# Side-chain replacements in a minibinder against a YlxP-like protein

An arginine projects from a helix at the edge of the binding site on the YlxP-like protein from Nitrospirota, beside a largely nonpolar face of β-strands. This site was the target of a helical minibinder of 67 residues. All structures and outcomes described here were predicted by a model, and none was measured.

Target sequence: MSERGAMLGLCTVELFLPNGHSLKEKRQILHSLKDRLRKLNVSVAEVGDQDLWQKALLGIACVSNERAHVTSVLDQALNVIRGVPTLEVLQSRIELL

Starting binder sequence: EEEEEEEEEEEAEDEVLDLLAALAMNVKKGKPMSKEQYERVMRKGRPMKGRNRERFEMAMEVIERAQ

The two are predicted to dock like this:
Amino acid sequence: MSERGAMLGLCTVELFLPNGHSLKEKRQILHSLKDRLRKLNVSVAEVGDQDLWQKALLGIACVSNERAHVTSVLDQALNVIRGVPTLEVLQSRIELL
Amino acid sequence: EEEEEEEEEEEAEDEVLDLLAALAMNVKKGKPMSKEQYERVMRKGRPMKGRNRERFEMAMEVIERAQ
């Protein structure tokens, strides 16, 4: 019963860093962002564009027994990202697995 | 020294949990885990406790089911 109800939501986010000048600077920005996102109990990984100074592709995952909780948490994560002045969200997508 | 060890353990768990996002992305792309990758990830997750262990186990179950 409990294990059969598990759901995983995956949010894919394409980010632009207009003032990016190095991979080190990008890593500092993303590290700070990851710390904030982890307080929402989501998993966060850079899944593309690792070699680019001004781009990042993030995957954000949330697991729960409730679909509404998963989508609510991923929406919160997007709001956190949108509030970071050094980033612009180019595209985002939420999918359930 | 005790503070440093605790911080290192939390970072290690966070790194393993963050792998779940990358694994989920690969499943979405049609790139399932190999048996070797699965075993490696499970080994990294085994020391986890509490809610992080529950999150890890739930996520791995969904990921495995979806591939």
């Amino acid at each position: 019963m409990s294990e059969r109800g598990a759901m995983l939501g995956l949010c894919t986010v394409e980010l632009f860093l207009p003032n990016g000048h190095s991979l080190k600077e990008k890593r500092q920005i993303l590290h700070s962002l990851k710390d904030r996102l982890r307080k929402l109990n989501v998993s966060v990984a850079e899944v593309g564009d690792q070699d680019l100074w001004q781009k990042a592709l993030l995957g954000i995952a949330c697991v729960s027994n409730e679909r509404a909780h998963v989508t609510s948490v991923l929406d919160q994560a997007l709001n956190v990202i949108r509030g970071v002045p050094t980033l612009e969200v180019l595209q985002s997508r939420i999918e359930l697995l | 020294e005790e503070e440093e060890e605790e911080e290192e353990e939390e970072e290690a768990e966070d790194e393993v949990l963050d792998l779940l996002a990358a694994l989920a992305m690969n499943v979405k792309k049609g790139k399932p885990m190999s048996k070797e990758q699965y075993e490696r990830v499970m080994r990294k997750g085994r020391p986890m406790k509490g809610r992080n262990r529950e999150r890890f186990e739930m996520a791995m179950e969904v990921i495995e089911r979806a591939q």

In the starting design, the binder's first helix ran from the target's Arg38, past Ser43 and Val44, to Leu10 and Glu95. Its third helix covered the target's Ala6, Leu8, Asn41 and Val63. Each candidate was made from the best design so far, called the parent, and compared with it. Replacements always refer to the binder.

## A59M

The predicted outcome of A59M for engagement of the target was an improvement. Ala59, in the third helix, had only grazed the target's Leu8 and Val63, whereas methionine rested against both. Its longer, flexible side chain probably filled nonpolar space that a methyl group could not. Contacts also shifted along the first helix, where the binder's Lys28 gained a hydrogen bond to the backbone of the target's Leu96. This candidate became the parent.

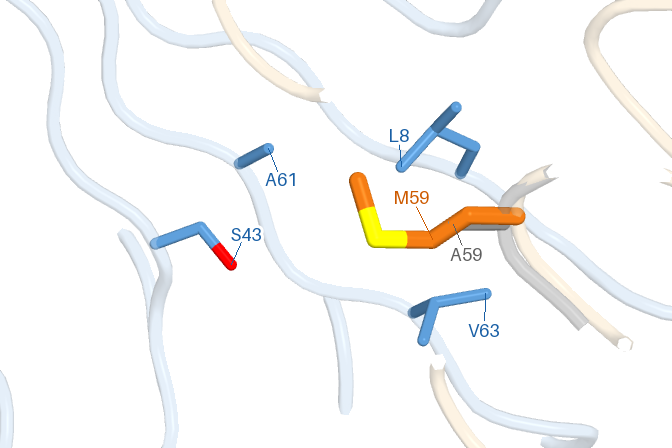
A59M beside the target's Leu8, Ser43, Ala61 and Val63, with the old side chain gray, the new one orange and target residues blue. These views use one predicted model apiece and draw its polar contacts as dashes; the text goes by what most predictions agree on, which may be fewer bonds.

## L17G, R51A and A66S

According to the structural model, L17G, R51A and A66S together greatly decreased binding. Position 17 remained only loosely in touch with the target, position 51 had no steady contact in either form, and Ser66 lost the alanine's contact with the target's Leu97. The binder's Asp18 also lost its hydrogen bond to the backbone of the target's Val44. Glycine may have loosened the first helix, but the three effects could not be separated. The parent was kept.

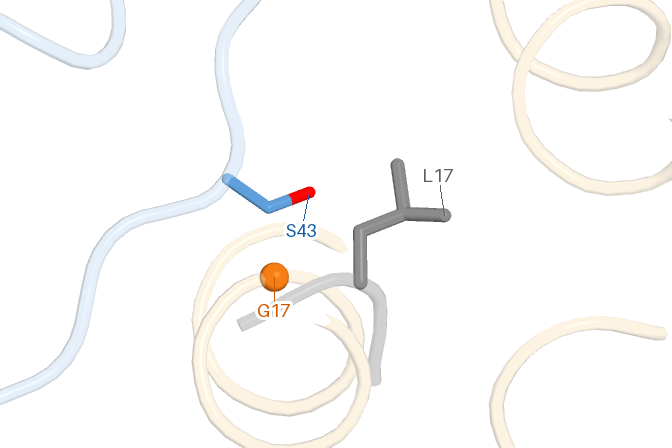
L17G beside the target's Ser43.

## D14N, M25Y and A66S

As I read the prediction, D14N, M25Y and A66S together were a gain for binding. Asn14 lay against the target's Arg38 as the aspartate had, and the binder's Glu11 gained a salt bridge to that arginine. Tyr25 kept the methionine's contact with the target's Leu10 and reached Val47 in place of Gly59, while Ser66 only brushed Leu97. A broad aromatic ring plausibly suited this nonpolar surface, although no single replacement could be credited. All three were carried into the new parent.

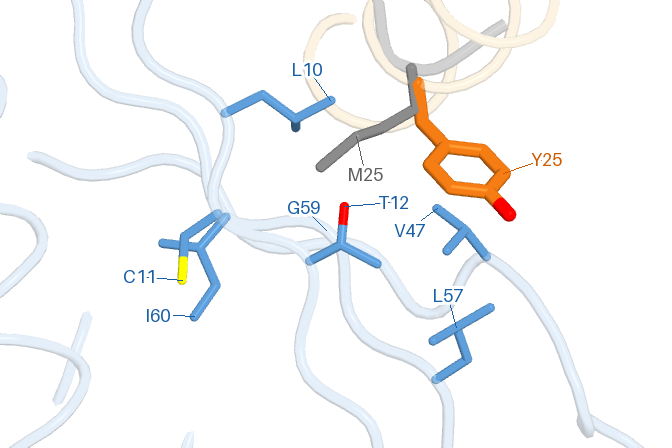
M25Y among target residues including Leu10, Thr12, Val47 and Gly59.

## E15K, M58F and I63F

The computed outcome of E15K, M58F and I63F was a loss of engagement. Phe58 met the same target residues as the methionine, Ala6, Val63 and Ser64. Lys15 gave up a faint contact with the target's Arg38, and Phe63 one with Leu8, while the salt bridge from the binder's Glu11 disappeared. The larger rings apparently added little, and a new positive charge near Arg38 may have been unfavorable. The parent was retained.

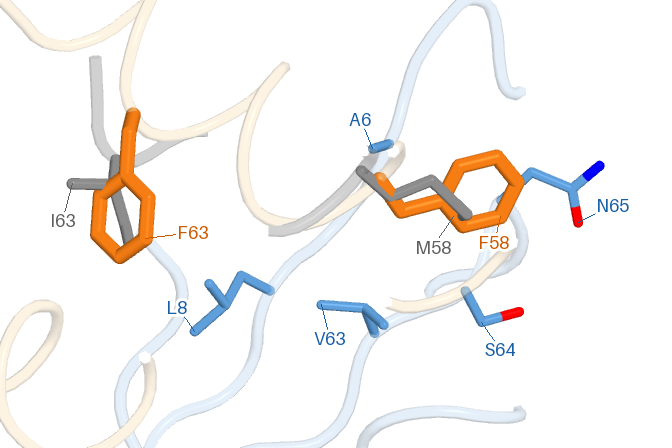
M58F and I63F near the target's Ala6, Leu8, Val63 and Ser64.

## V41P

In the structural model, V41P decreased binding, and it was not adopted. Neither residue at this position in the binder's second helix made steady contact with the target, so the contacts did not explain the result. Proline lacks the amide hydrogen used in helical hydrogen bonding and may have disturbed the binder's fold.

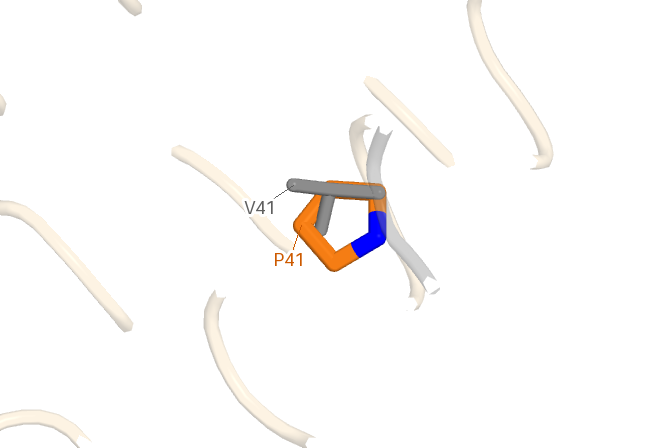
V41P, with no target residue near enough to be drawn.

## K29R

I read K29R as a non-event for predicted binding. Lys29 had no steady partner on the target, whereas Arg29 formed a salt bridge with its Glu95. The binder's neighboring Lys28 lost its own bridge to that glutamate, so one charge pair appeared simply to replace another. The parent stood.

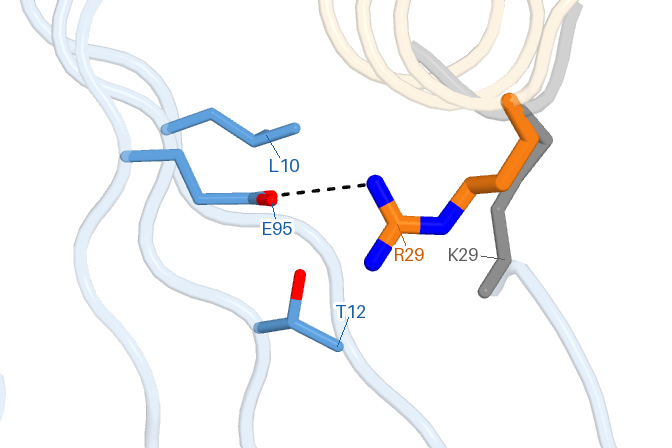
K29R near the target's Leu10, Thr12 and Glu95.

## D18E, A22G and M58L

For modelled engagement, the outcome of D18E, A22G and M58L was a loss. Asp18 had formed salt bridges with the target's Lys34 and Arg38 and a hydrogen bond to the Val44 backbone. The longer glutamate still touched Val44 but kept only the Arg38 bridge among these polar contacts. Gly22 stayed marginal to the interface, and Leu58 no longer reached the target's Ser64. A poorer carboxylate fit was one plausible cause, and a more flexible helix another. None was carried forward.

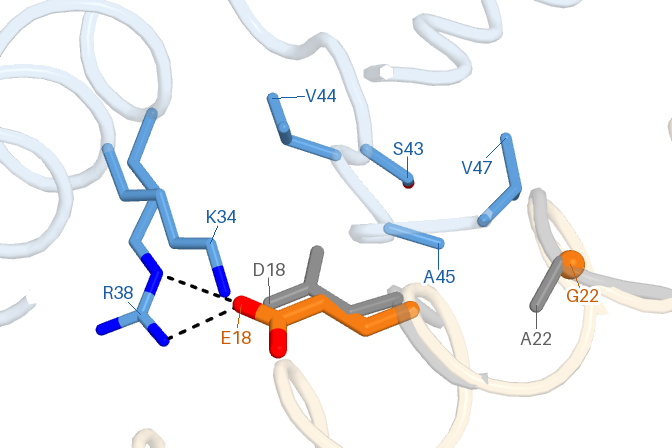
D18E and A22G beside the target's Lys34, Arg38, Val44, Ala45 and Val47.

## L17G

According to the model, L17G on its own decreased binding. The backbone hydrogen bond from Leu17 to the target's Ser43 gave way to glancing contact, and the binder's Asp18 lost its hold on the target's Val44. Since glycine has the same backbone bonding groups, the leucine probably mattered by keeping this turn of helix in place. Leu17 was retained.

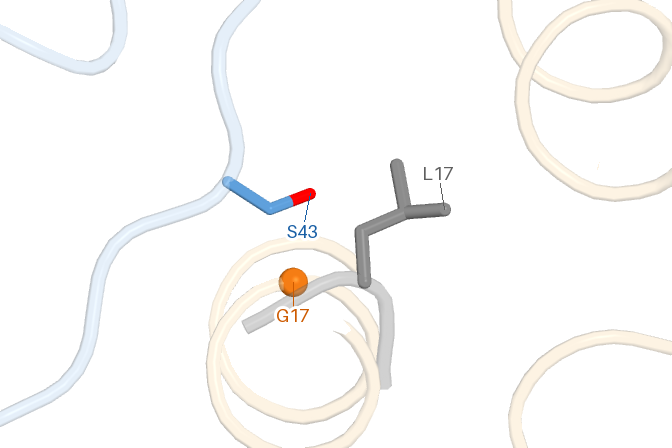
L17G next to the target's Ser43.

## M42E

To my eye, M42E made little difference to predicted binding. Neither methionine nor glutamate touched the target steadily from this second-helix position, and the added charge found no partner there. The parent was unchanged.

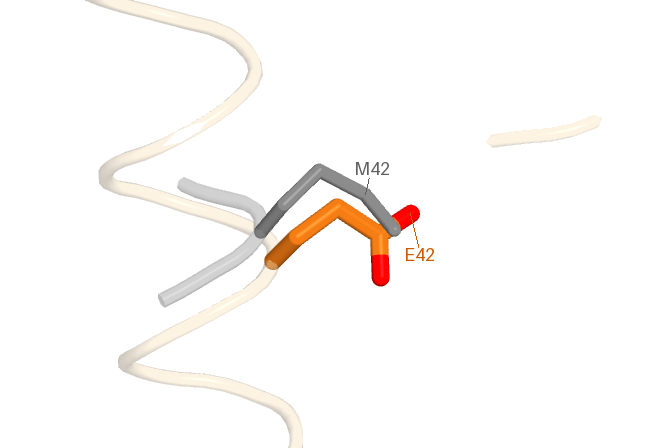
M42E, with no target residue within drawing range.

## E5A

The predicted outcome of E5A was essentially no change. This position near the start of the first helix lay outside the interface before and after, and its charge seemed dispensable. The replacement was not kept.

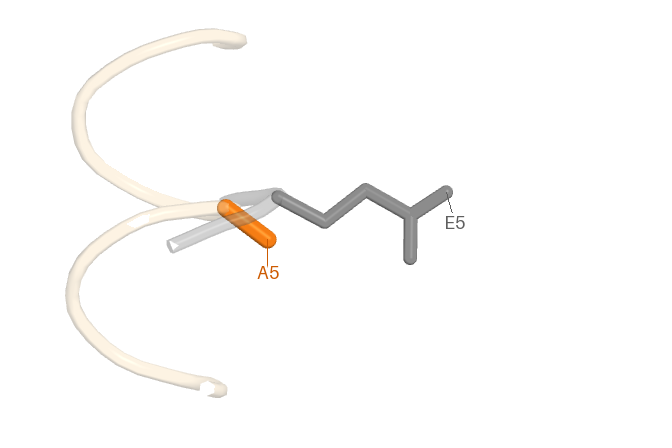
E5A, with no target residue close enough to appear.

## E11I

The structural model indicated that E11I left binding about the same. Isoleucine removed the glutamate's salt bridge with the target's Arg38 and made no steady contact in return. That bridge therefore seemed to contribute little, perhaps because the binder's Asp18 already paired with the arginine. The parent remained in place.

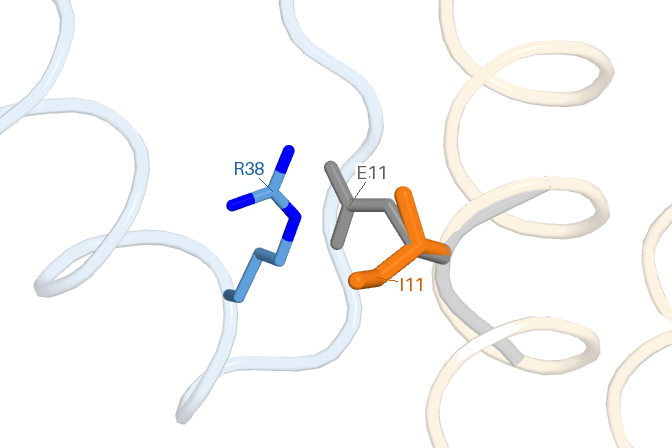
E11I near the target's Arg38.

## A21I, V62L and R65V

As I interpret the model, A21I, V62L and R65V together were a large loss for binding. Ala21 had rested on the target's Ser43, and isoleucine reached Val44, Ala45, Gly59 and Ala61 as well. However, the binder's Leu17 and Asp18 lost their hydrogen bonds to Ser43 and Val44, suggesting that the added bulk displaced the helix. Leu62 exchanged the target's Leu97 for Arg4, and Val65 could not reproduce the arginine's hydrogen bond to the target's Ala6 backbone. Any of these changes could have contributed, and all were discarded.

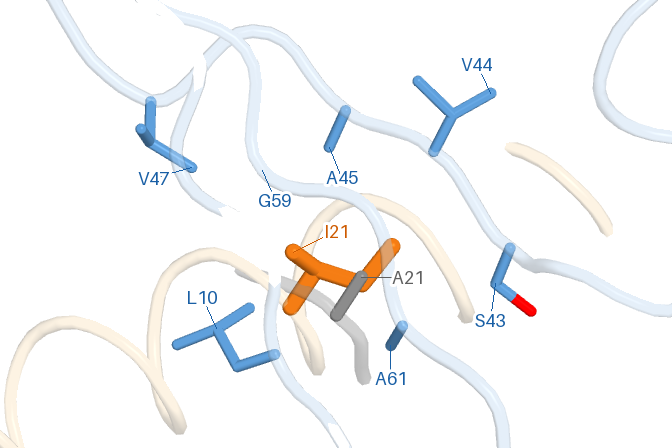
A21I among target residues including Ser43, Val44, Ala45, Gly59 and Ala61.

## L17G, A22F and Y25S

The computed outcome of L17G, A22F and Y25S was a large loss of engagement. Phe22 settled against the target's Val47, which the alanine had only skimmed, but the small Ser25 no longer covered Leu10. With Gly17, the hydrogen bonds to the target's Ser43 and Val44 again disappeared. The loss exceeded that from L17G alone, so the other two replacements probably added a cost between them. The parent was kept.

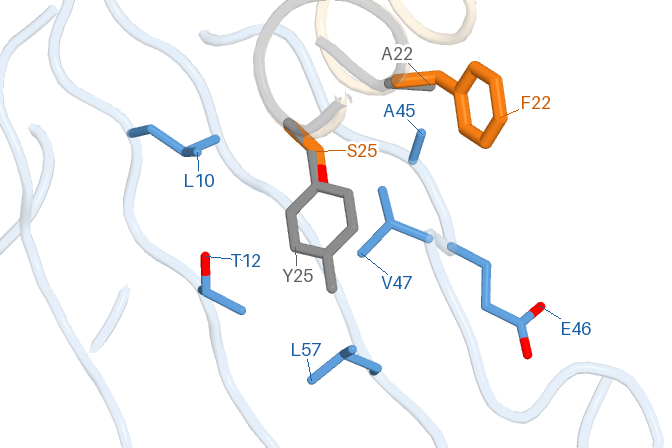
Y25S and A22F near the target's Leu10, Thr12, Ala45 and Val47.

## D18A

According to the structural model, D18A sharply decreased binding. Alanine could form neither the salt bridges to the target's Lys34 and Arg38 nor the side-chain hydrogen bond to the Val44 backbone, and instead lay against Ser43, Val44 and Ala45. The binder shifted on the target, and its Asn14 and Leu17 lost their interactions with Arg38 and Ser43. This single replacement suggested that the aspartate fixed the position of the first helix. Asp18 stayed.

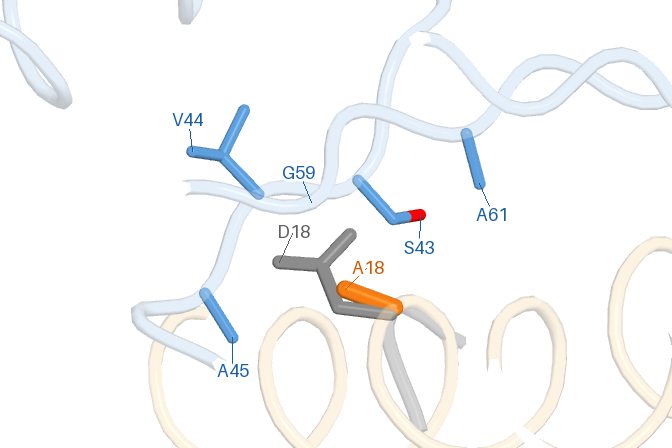
D18A beside the target's Ser43, Val44 and Ala45, with the old binder laid onto the new pose.

## E15R, R55Y and I63F

I took E15R, R55Y and I63F together to be a loss for predicted binding. Arg55 had hydrogen-bonded to the target's Ser43 and Asn41 backbone. Tyrosine bonded to Ser43 and the Ala61 backbone and still met Val63, but left Asn41. Arg15 made no steady contact, and Phe63, like the isoleucine, scarcely reached the target's Leu8. The new hydrogen bonds did not rescue the combination, although the cost could not be assigned to one position. The parent was retained.

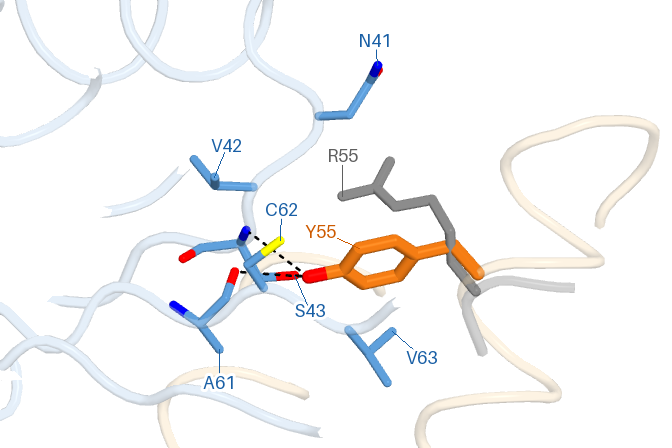
R55Y beside target residues including Asn41, Ser43, Ala61 and Val63.

## L17N, D18M and R65Y

The modelled outcome of L17N, D18M and R65Y was a large loss. Asn17 still hydrogen-bonded to the target's Ser43, but Met18 traded all the aspartate's polar interactions for contact with Ala45. Tyr65 leaned on the target's Arg4 in place of bonding to Ala6, and the binder's Arg55 lost its hydrogen bonds. A new salt bridge from the binder's Glu10 to Arg38 did not compensate. Given the result for D18A, removal of the carboxylate was a likely contributor. This candidate was set aside.

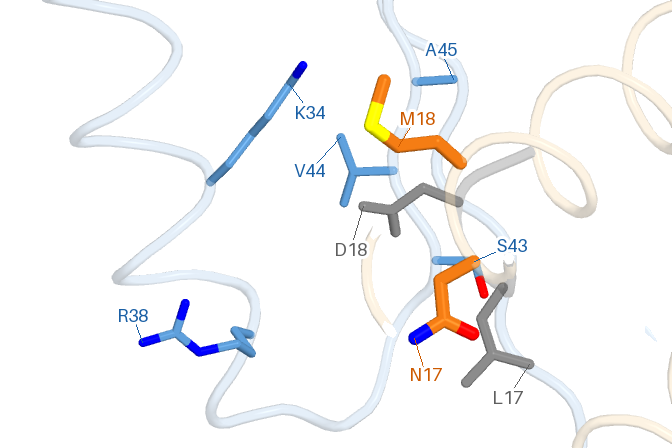
D18M and L17N near the target's Lys34, Arg38, Ser43, Val44 and Ala45.

## K28Y

In the model, K28Y left binding largely unaffected. Tyrosine replaced the lysine's salt bridge to the target's Glu95 with a hydrogen bond, kept contact with Leu97 and also reached Leu10. Added nonpolar contact may have balanced the lost charge pair. The parent kept Lys28.

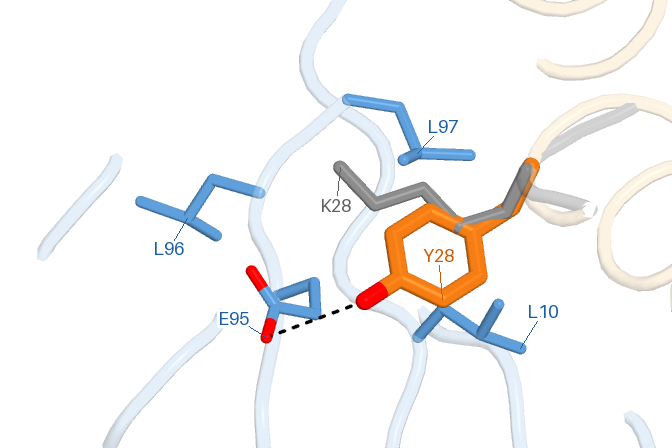
K28Y beside the target's Leu10, Glu95, Leu96 and Leu97.

## R55F

The way I see the prediction, R55F was a loss for binding. Phenylalanine lay against the target's Val42, Ser43 and Val63 but could not make the arginine's hydrogen bonds to Asn41 and Ser43. The binder's Asp18 also lost its bond to the target's Val44. Together with the tyrosine candidate, this suggested that a long, flexible hydrogen-bond donor fitted here better than a ring. The replacement was not adopted.

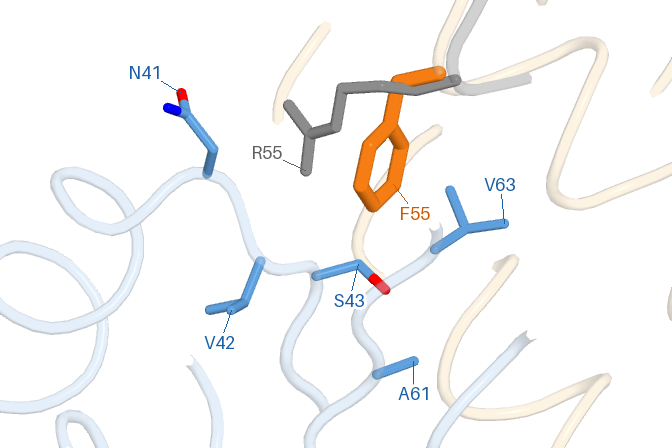
R55F beside the target's Asn41, Val42, Ser43, Ala61 and Val63.

## The final design and the preferences of the target

The best design carried A59M, D14N, M25Y and A66S. Its predicted binding was far better than that of the starting design, and its interface was modelled with confidence.

Final binder sequence: EEEEEEEEEEEAENEVLDLLAALAYNVKKGKPMSKEQYERVMRKGRPMKGRNRERFEMMMEVIERSQ

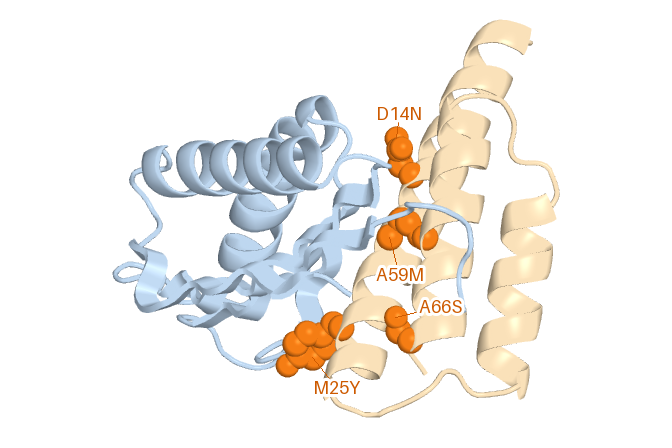
The final complex, with the target pale blue, the binder pale orange and side chains that differ from the start as orange spheres.

The predictions favored a binder that combined precisely placed polar groups with coverage of the nonpolar strands. The clearest requirement was aspartate at binder position 18, joining the target's Lys34, Arg38 and Val44 backbone. Next to it, leucine at 17 was preferred to glycine, and arginine at 55 supplied hydrogen bonds to the target's Asn41 and Ser43. Methionine at 59 improved on alanine over the target's Leu8 and Val63.

Support was less direct for tyrosine at binder position 25 over Leu10 and Val47, a small residue at 21, methionine at 58, valine at 62 and arginine at 65, because these positions were changed only in combinations. Position 28 accepted either lysine or tyrosine opposite the target's Glu95, and positions 5, 11, 29 and 42 tolerated the replacements tried.

The predictions argued against removing the carboxylate at 18, placing glycine at 17 or proline at 41, and putting a nonpolar ring at 55. Additional contact was not favored when it came at the expense of the hydrogen bonds to the target's strand at Ser43 and Val44.